The target was a molybdopterin synthase sulfur carrier subunit from unclassified Desulfobacteraceae, with this sequence: MDKASKVETTFYGLLKRVFQEEKKQVDLSKALNIRTLLLGLCNSRERHDRIFDEYGNVRQNISIFINGRNILFLKGLETELNAGDSVAIFPPMAGG

The starting binder was a nanobody of 112 residues: EVQLVESGGGLVQAGGSLRLSCVASGITLSPYQTAWYRQPPGNERDWVATIQGKYTVYADSVKGRFTVSRDNAKNTLYLQMNSLEPEDTATYYCWDGVNKIWGQGTLVTVSS

Computed backbone of the complex, before any changes:
Amino acid sequence: MDKASKVETTFYGLLKRVFQEEKKQVDLSKALNIRTLLLGLCNSRERHDRIFDEYGNVRQNISIFINGRNILFLKGLETELNAGDSVAIFPPMAGG
Amino acid sequence: EVQLVESGGGLVQAGGSLRLSCVASGITLSPYQTAWYRQPPGNERDWVATIQGKYTVYADSVKGRFTVSRDNAKNTLYLQMNSLEPEDTATYYCWDGVNKIWGQGTLVTVSS
Repeated sequence: MDKASKVETTFYGLLKRVFQEEKKQVDLSKALNIRTLLLGLCNSRERHDRIFDEYGNVRQNISIFINGRNILFLKGLETELNAGDSVAIFPPMAGG
Repeated sequence: EVQLVESGGGLVQAGGSLRLSCVASGITLSPYQTAWYRQPPGNERDWVATIQGKYTVYADSVKGRFTVSRDNAKNTLYLQMNSLEPEDTATYYCWDGVNKIWGQGTLVTVSS
């Protein structure tokens, strides 16, 4: 009866190796926005360092989209998550 | 000397509570990259909780039972552990991602 309160996260490029998955379903009870989603996914030093810089910002060359929209045009890391949202995380661009 | 020192570990019965402290000296704890990890006997070091600014996140196994917090005036990170289970037995470490250092660890043993 209850619709799953989940967000599908897709990892591209080198991030598939870092996160050992291409797609992961994440329970919304554990994530309120993009920042908390990323923090929960970064359950090791390597994952955390790949995503976040020393100031808690996402590294400049990482791109994050929610439902096809770049979070830079929304509320950035504070963009809220809703059931059924699709989040895509891209590593630094290769090939320019 | 730059270091992180954990304390507050010990032997506790299942269902009990402990509060761990991690005091930084020689550096200021990062407001953005501090976390608790734990290493159960004979196992790899597992992530427990992260605090980044005002945000806290927890591993599934501890959510609802553990609370991470920080006291900036005391340069100290805390882990409040309630409803402890034998599976929580581990050496607990704090980690500062800016300075890339671990504490020495504090042992928590939960008896049934």

The site comprised target residues R35, T36, L39, G40, R45, H48 and D49 in helices, and N33, N43, S44, F52, E54, Y55, G56 and E78 in loops. Numbering is sequential along each chain and follows no antibody scheme. Nothing was measured: all structures and binding effects were computed predictions. Each step mutated the best design so far, called the parent.

Step 1 changed W to Y at position 95, in CDR3, and the variant was predicted to be a worse binder than the parent. W95 had rested against target R45, whereas the variant could not be placed with confidence. A broad indole ring may cover an arginine better than a smaller phenol does.

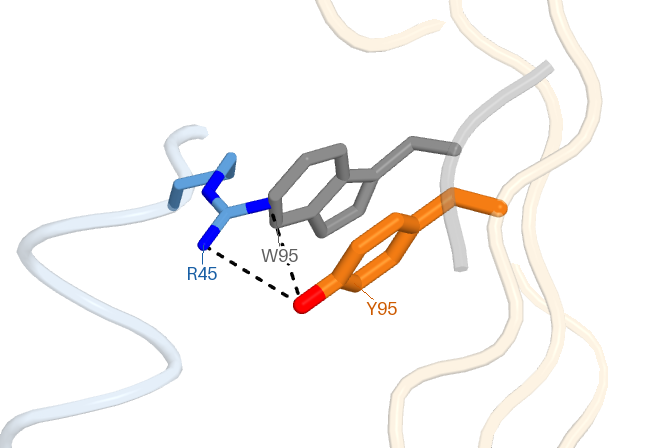
W to Y at position 95, with the old side chain in gray, the new one in orange and target R45 in blue. Only one of the repeated predictions is pictured each time, with dashes for its possible hydrogen bonds; the text follows the consensus of the predictions, so the two can differ.

Step 2 changed Q to L at position 52, in CDR2, and predicted engagement with the target faded. Q52 had hydrogen-bonded to target R35 and touched L39 and F52. No reliable pose emerged, but leucine cannot make that hydrogen bond, a plausible reason for the loss.

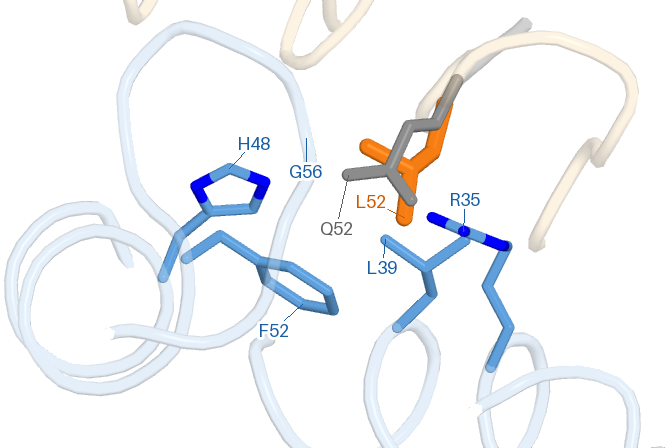
Q to L at position 52, overlaid on the parent's pose near target R35, L39 and F52.

Step 3 combined Y to W at position 32, Y to F at position 55 and W to Q at position 95. All told, modelled binding was weaker. In the parent, Y32 of CDR1 lay against target Y55, while the binder's own Y55, in CDR2, touched target R35 and T36 and hydrogen-bonded to E78. Losing that hydroxyl or the ring over target R45 could have mattered, but the pose was uncertain and the mutations were not separated.

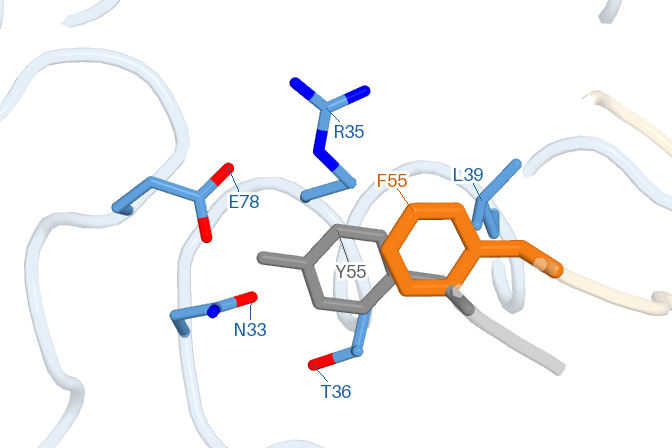
Y to F at position 55, with target R35, T36 and E78.

Step 4, with Y to D at position 32, gave a weaker predicted hit than the parent. The variant had no dependable placement. A short, charged aspartate was probably a poor substitute for a ring lying against target Y55.

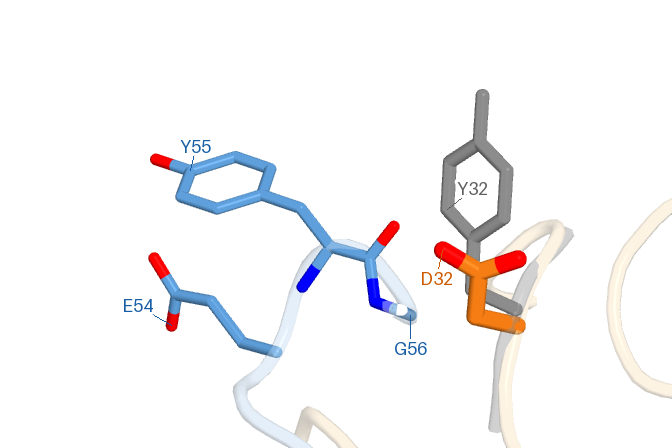
Y to D at position 32, overlaid on the parent's pose near target E54, Y55 and G56.

Step 5 changed Y to K at position 32, Q to T at position 33 and G to F at position 97. The result was a computed gain in binding, and this variant became the parent. K32 made no lasting contact. Q33 had touched target H48 and E54 and hydrogen-bonded to the D53 backbone, whereas T33 only grazed H48 and G56. In CDR3, F97 settled against target R45 and H48, where glycine had made no steady contact. The new aromatic packing may have outweighed the losses, though this step isolated no mutation.

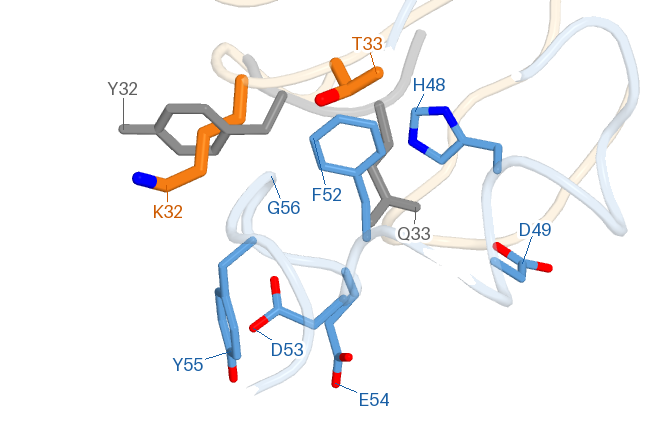
Q to T at position 33 and Y to K at position 32, with target H48, D53, E54 and Y55.

Step 6 changed Q to L at position 52, Y to W at position 55 and V to M at position 57, making a far worse binder in the prediction. These CDR2 residues had supplied hydrogen bonds to target R35 and E78, with V57 fitted against T36, L39 and G40. The variant's pose was unresolved, so lost polar contacts and added bulk were only possible causes.

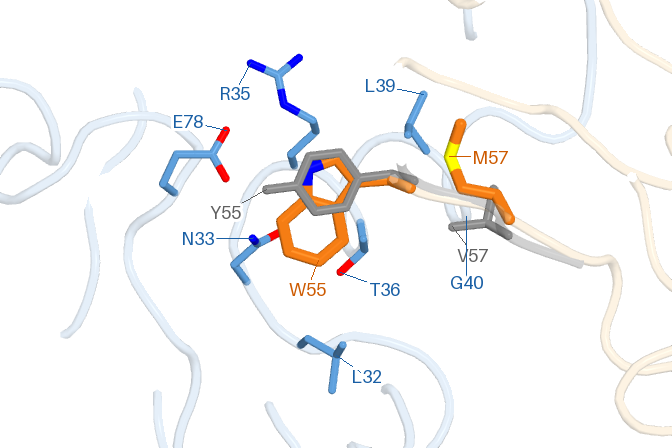
Y to W at position 55 and V to M at position 57, overlaid on the parent's pose near target T36, L39 and E78.

Step 7 changed K to Y at position 32, Q to H at position 52 and V to G at position 98, and expected engagement fell sharply. No trustworthy pose was found. In the parent, K32 had no stable contact and V98 only brushed target E54, so suspicion fell, without proof, on replacing Q52 beside target R35.

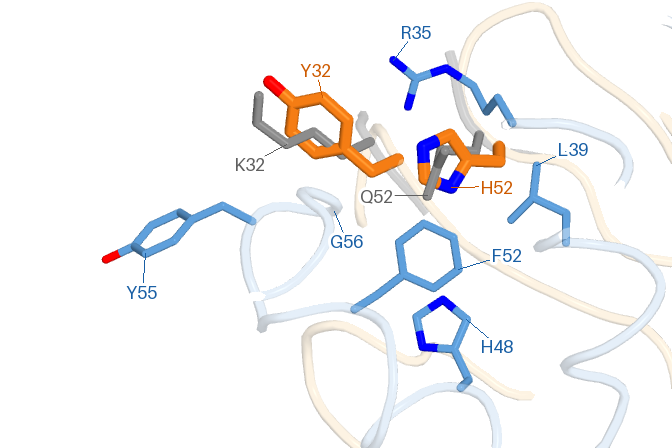
Q to H at position 52 and K to Y at position 32, with target R35, L39 and Y55.

Step 8 changed T back to Q at position 33, and the variant was predicted to bind much more weakly. The light contacts of T33 with target H48 and G56 did not explain so large a loss, and the variant could not be reliably positioned. Glutamine had fitted alongside G97, so perhaps it lacked room once F97 also lay against target H48.

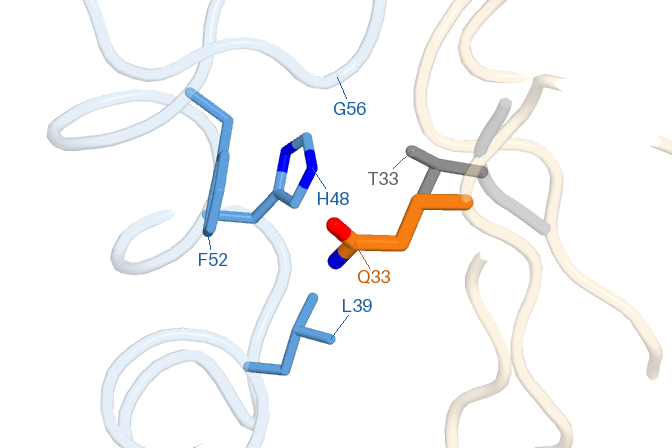
T to Q at position 33, with target H48, F52 and G56.

Step 9, with Q to D at position 52, gave a far weaker computed hit. Aspartate might seem a natural partner for target R35, but no convincing pose formed. Being shorter and charged, it may have reproduced neither glutamine's hydrogen bond nor its contact with the target's nonpolar L39.

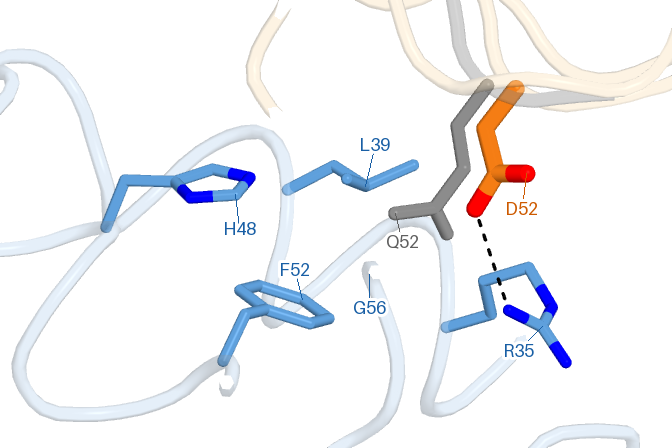
Q to D at position 52, with target R35 and L39.

Step 10 changed W to N at position 95, and the result was a loss in predicted binding. N95 hydrogen-bonded to target R45, and binder K100 came to rest against that arginine. However, K100 lost its salt bridge to target D49, framework Y37 lost its hydrogen bond to the R45 backbone, and framework W102 lost contact with R45. The tryptophan at 95 seemed to organize its neighbours in a way that a new hydrogen bond could not replace.

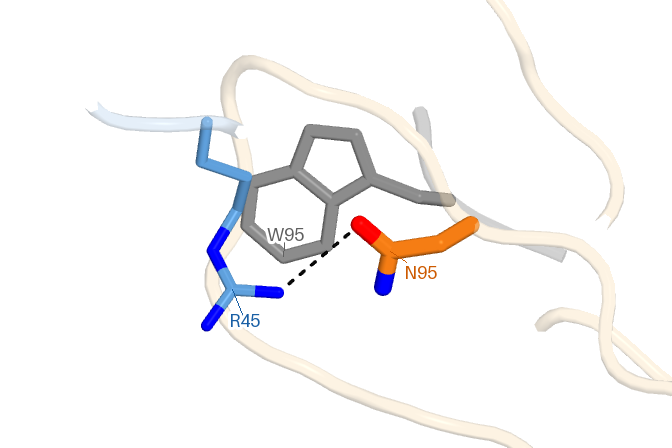
W to N at position 95, with target R45.

Step 11 changed V to R at position 98, in CDR3, and the variant was modelled as a better binder, becoming the parent. Valine had only skimmed target E54, while arginine packed against it. Greater reach and opposite charge may both have helped, although no salt bridge appeared.

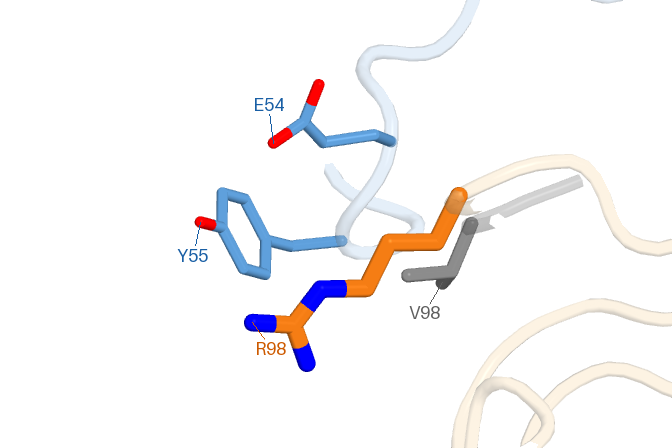
V to R at position 98, with target E54 and Y55.

Step 12 changed V to L at position 57, and predicted engagement dropped steeply. V57 had sat against T36 and L39 on the target helix, and the variant found no well-defined pose. Both side chains are hydrophobic, so the likely problem was size or shape in a snug space.

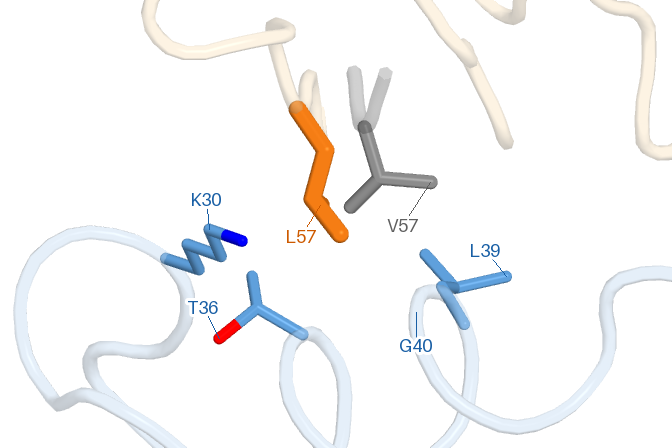
V to L at position 57, with target T36, L39 and G40.

Step 13 changed K back to Y at position 32. The variant was expected to bind more strongly and became the parent. Lysine had hardly reached target Y55, whereas tyrosine lay against it, suggesting that this spot suited an aromatic partner. The gain in step 5 had therefore probably come despite the lysine.

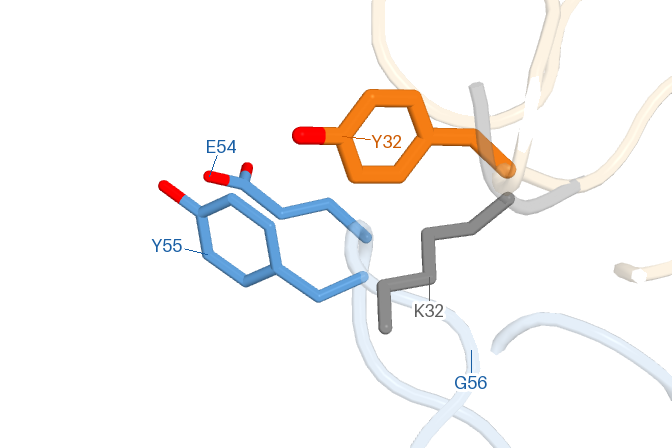
K to Y at position 32, with target E54, Y55 and G56.

Step 14, with Y to Q at position 32, T to Q at position 33 and T to I at position 50, gave a much weaker predicted hit. Y32 and T33 had contacted target Y55 and H48 respectively, and T50 of CDR2 had grazed target L39. The new pose was uncertain. Earlier steps made both CDR1 mutations suspect, leaving the effect of I50 unknown.

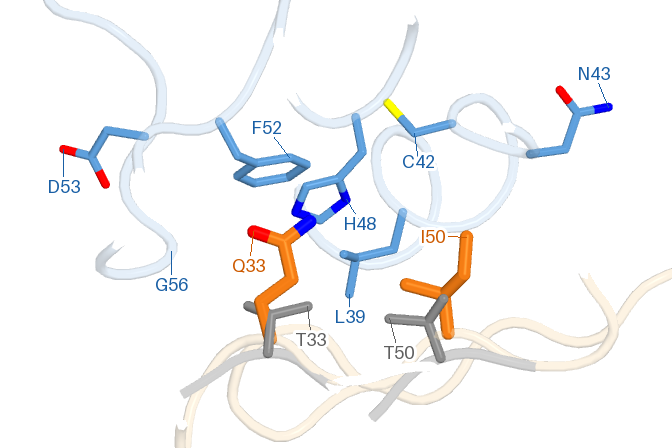
T to Q at position 33 and T to I at position 50, overlaid on the parent's pose near target L39 and H48.

Step 15 changed R to Y at position 98, and computed binding was about level with the parent, which was kept. In this parent R98 only brushed target E54 and Y55, while Y98 packed against both. The closer contact brought no evident advantage, perhaps because this position was peripheral.

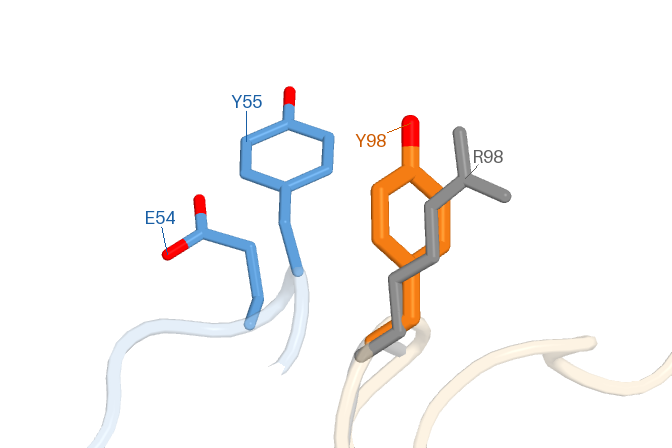
R to Y at position 98, with target E54 and Y55.

Step 16 changed T to Y at position 33, Q to H at position 52 and F to G at position 97, giving a far worse predicted binder. Y33 still touched target H48, and H52 kept the hydrogen bond to target R35 while adding packing against R35 and F52. Contacts also appeared elsewhere, but G97 lost the hold on target R45 and H48. Removing the phenyl ring was a plausible cause, though it was not tested alone.

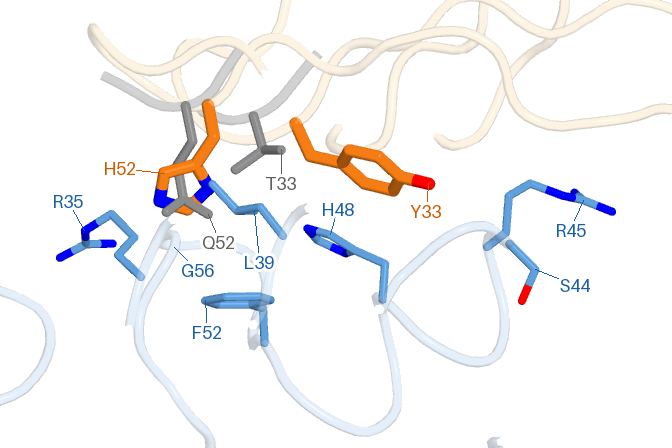
Q to H at position 52 and T to Y at position 33, with target R35, L39, H48 and F52.

Step 17 changed T to Y at position 33, V to Y at position 57 and W to E at position 95, and modelled engagement faded greatly. Y33 hydrogen-bonded to target H48 and Y57 to target R35, but E95 made no persistent contact, despite a charge complementary to target R45. The pose shifted, and binder Y37 traded the backbone of target R45 for that of C42. The new hydrogen bonds apparently did not repay the disturbed packing.

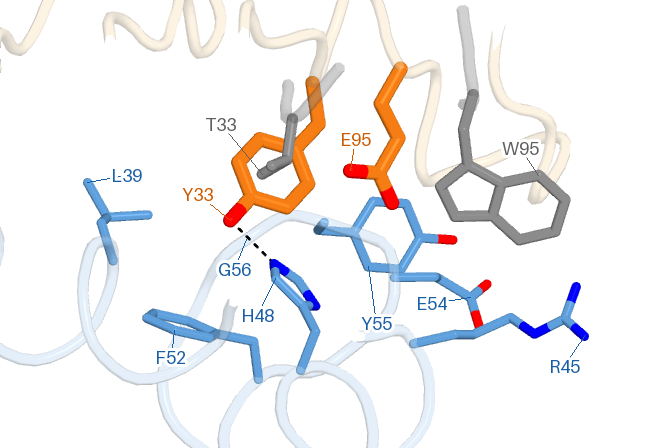
T to Y at position 33 and W to E at position 95, with target R45, H48 and Y55.

The best design was the variant from step 13, predicted to bind far better than the start, with a moderately confident interface. It carried Q to T at position 33, G to F at position 97 and V to R at position 98: EVQLVESGGGLVQAGGSLRLSCVASGITLSPYTTAWYRQPPGNERDWVATIQGKYTVYADSVKGRFTVSRDNAKNTLYLQMNSLEPEDTATYYCWDFRNKIWGQGTLVTVSS

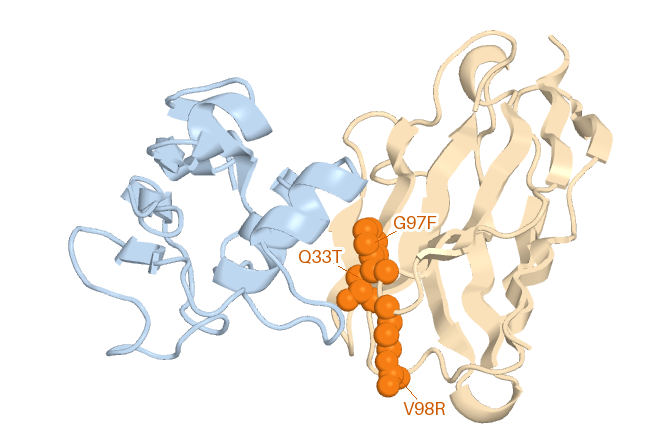
The whole final complex, with the target in pale blue, the binder in pale orange and side chains that differ from the start as orange spheres.

The predictions favored aromatic cover over target R45 and H48, supplied by binder W95 and F97 and supported by Y37, W102 and the salt bridge from K100 to target D49. In CDR2 they favored glutamine at 52 for target R35 and a compact valine at 57 against the helix. Tyrosine at 55, hydrogen-bonded to target E78, was retained but never varied alone. In CDR1 they preferred tyrosine at 32 against target Y55 and a small threonine at 33, while position 98 in CDR3 accepted arginine or tyrosine. They argued against enlarging 33 or 57, replacing Q52, shrinking W95, or trading fitted packing for an extra hydrogen bond or a seemingly complementary charge.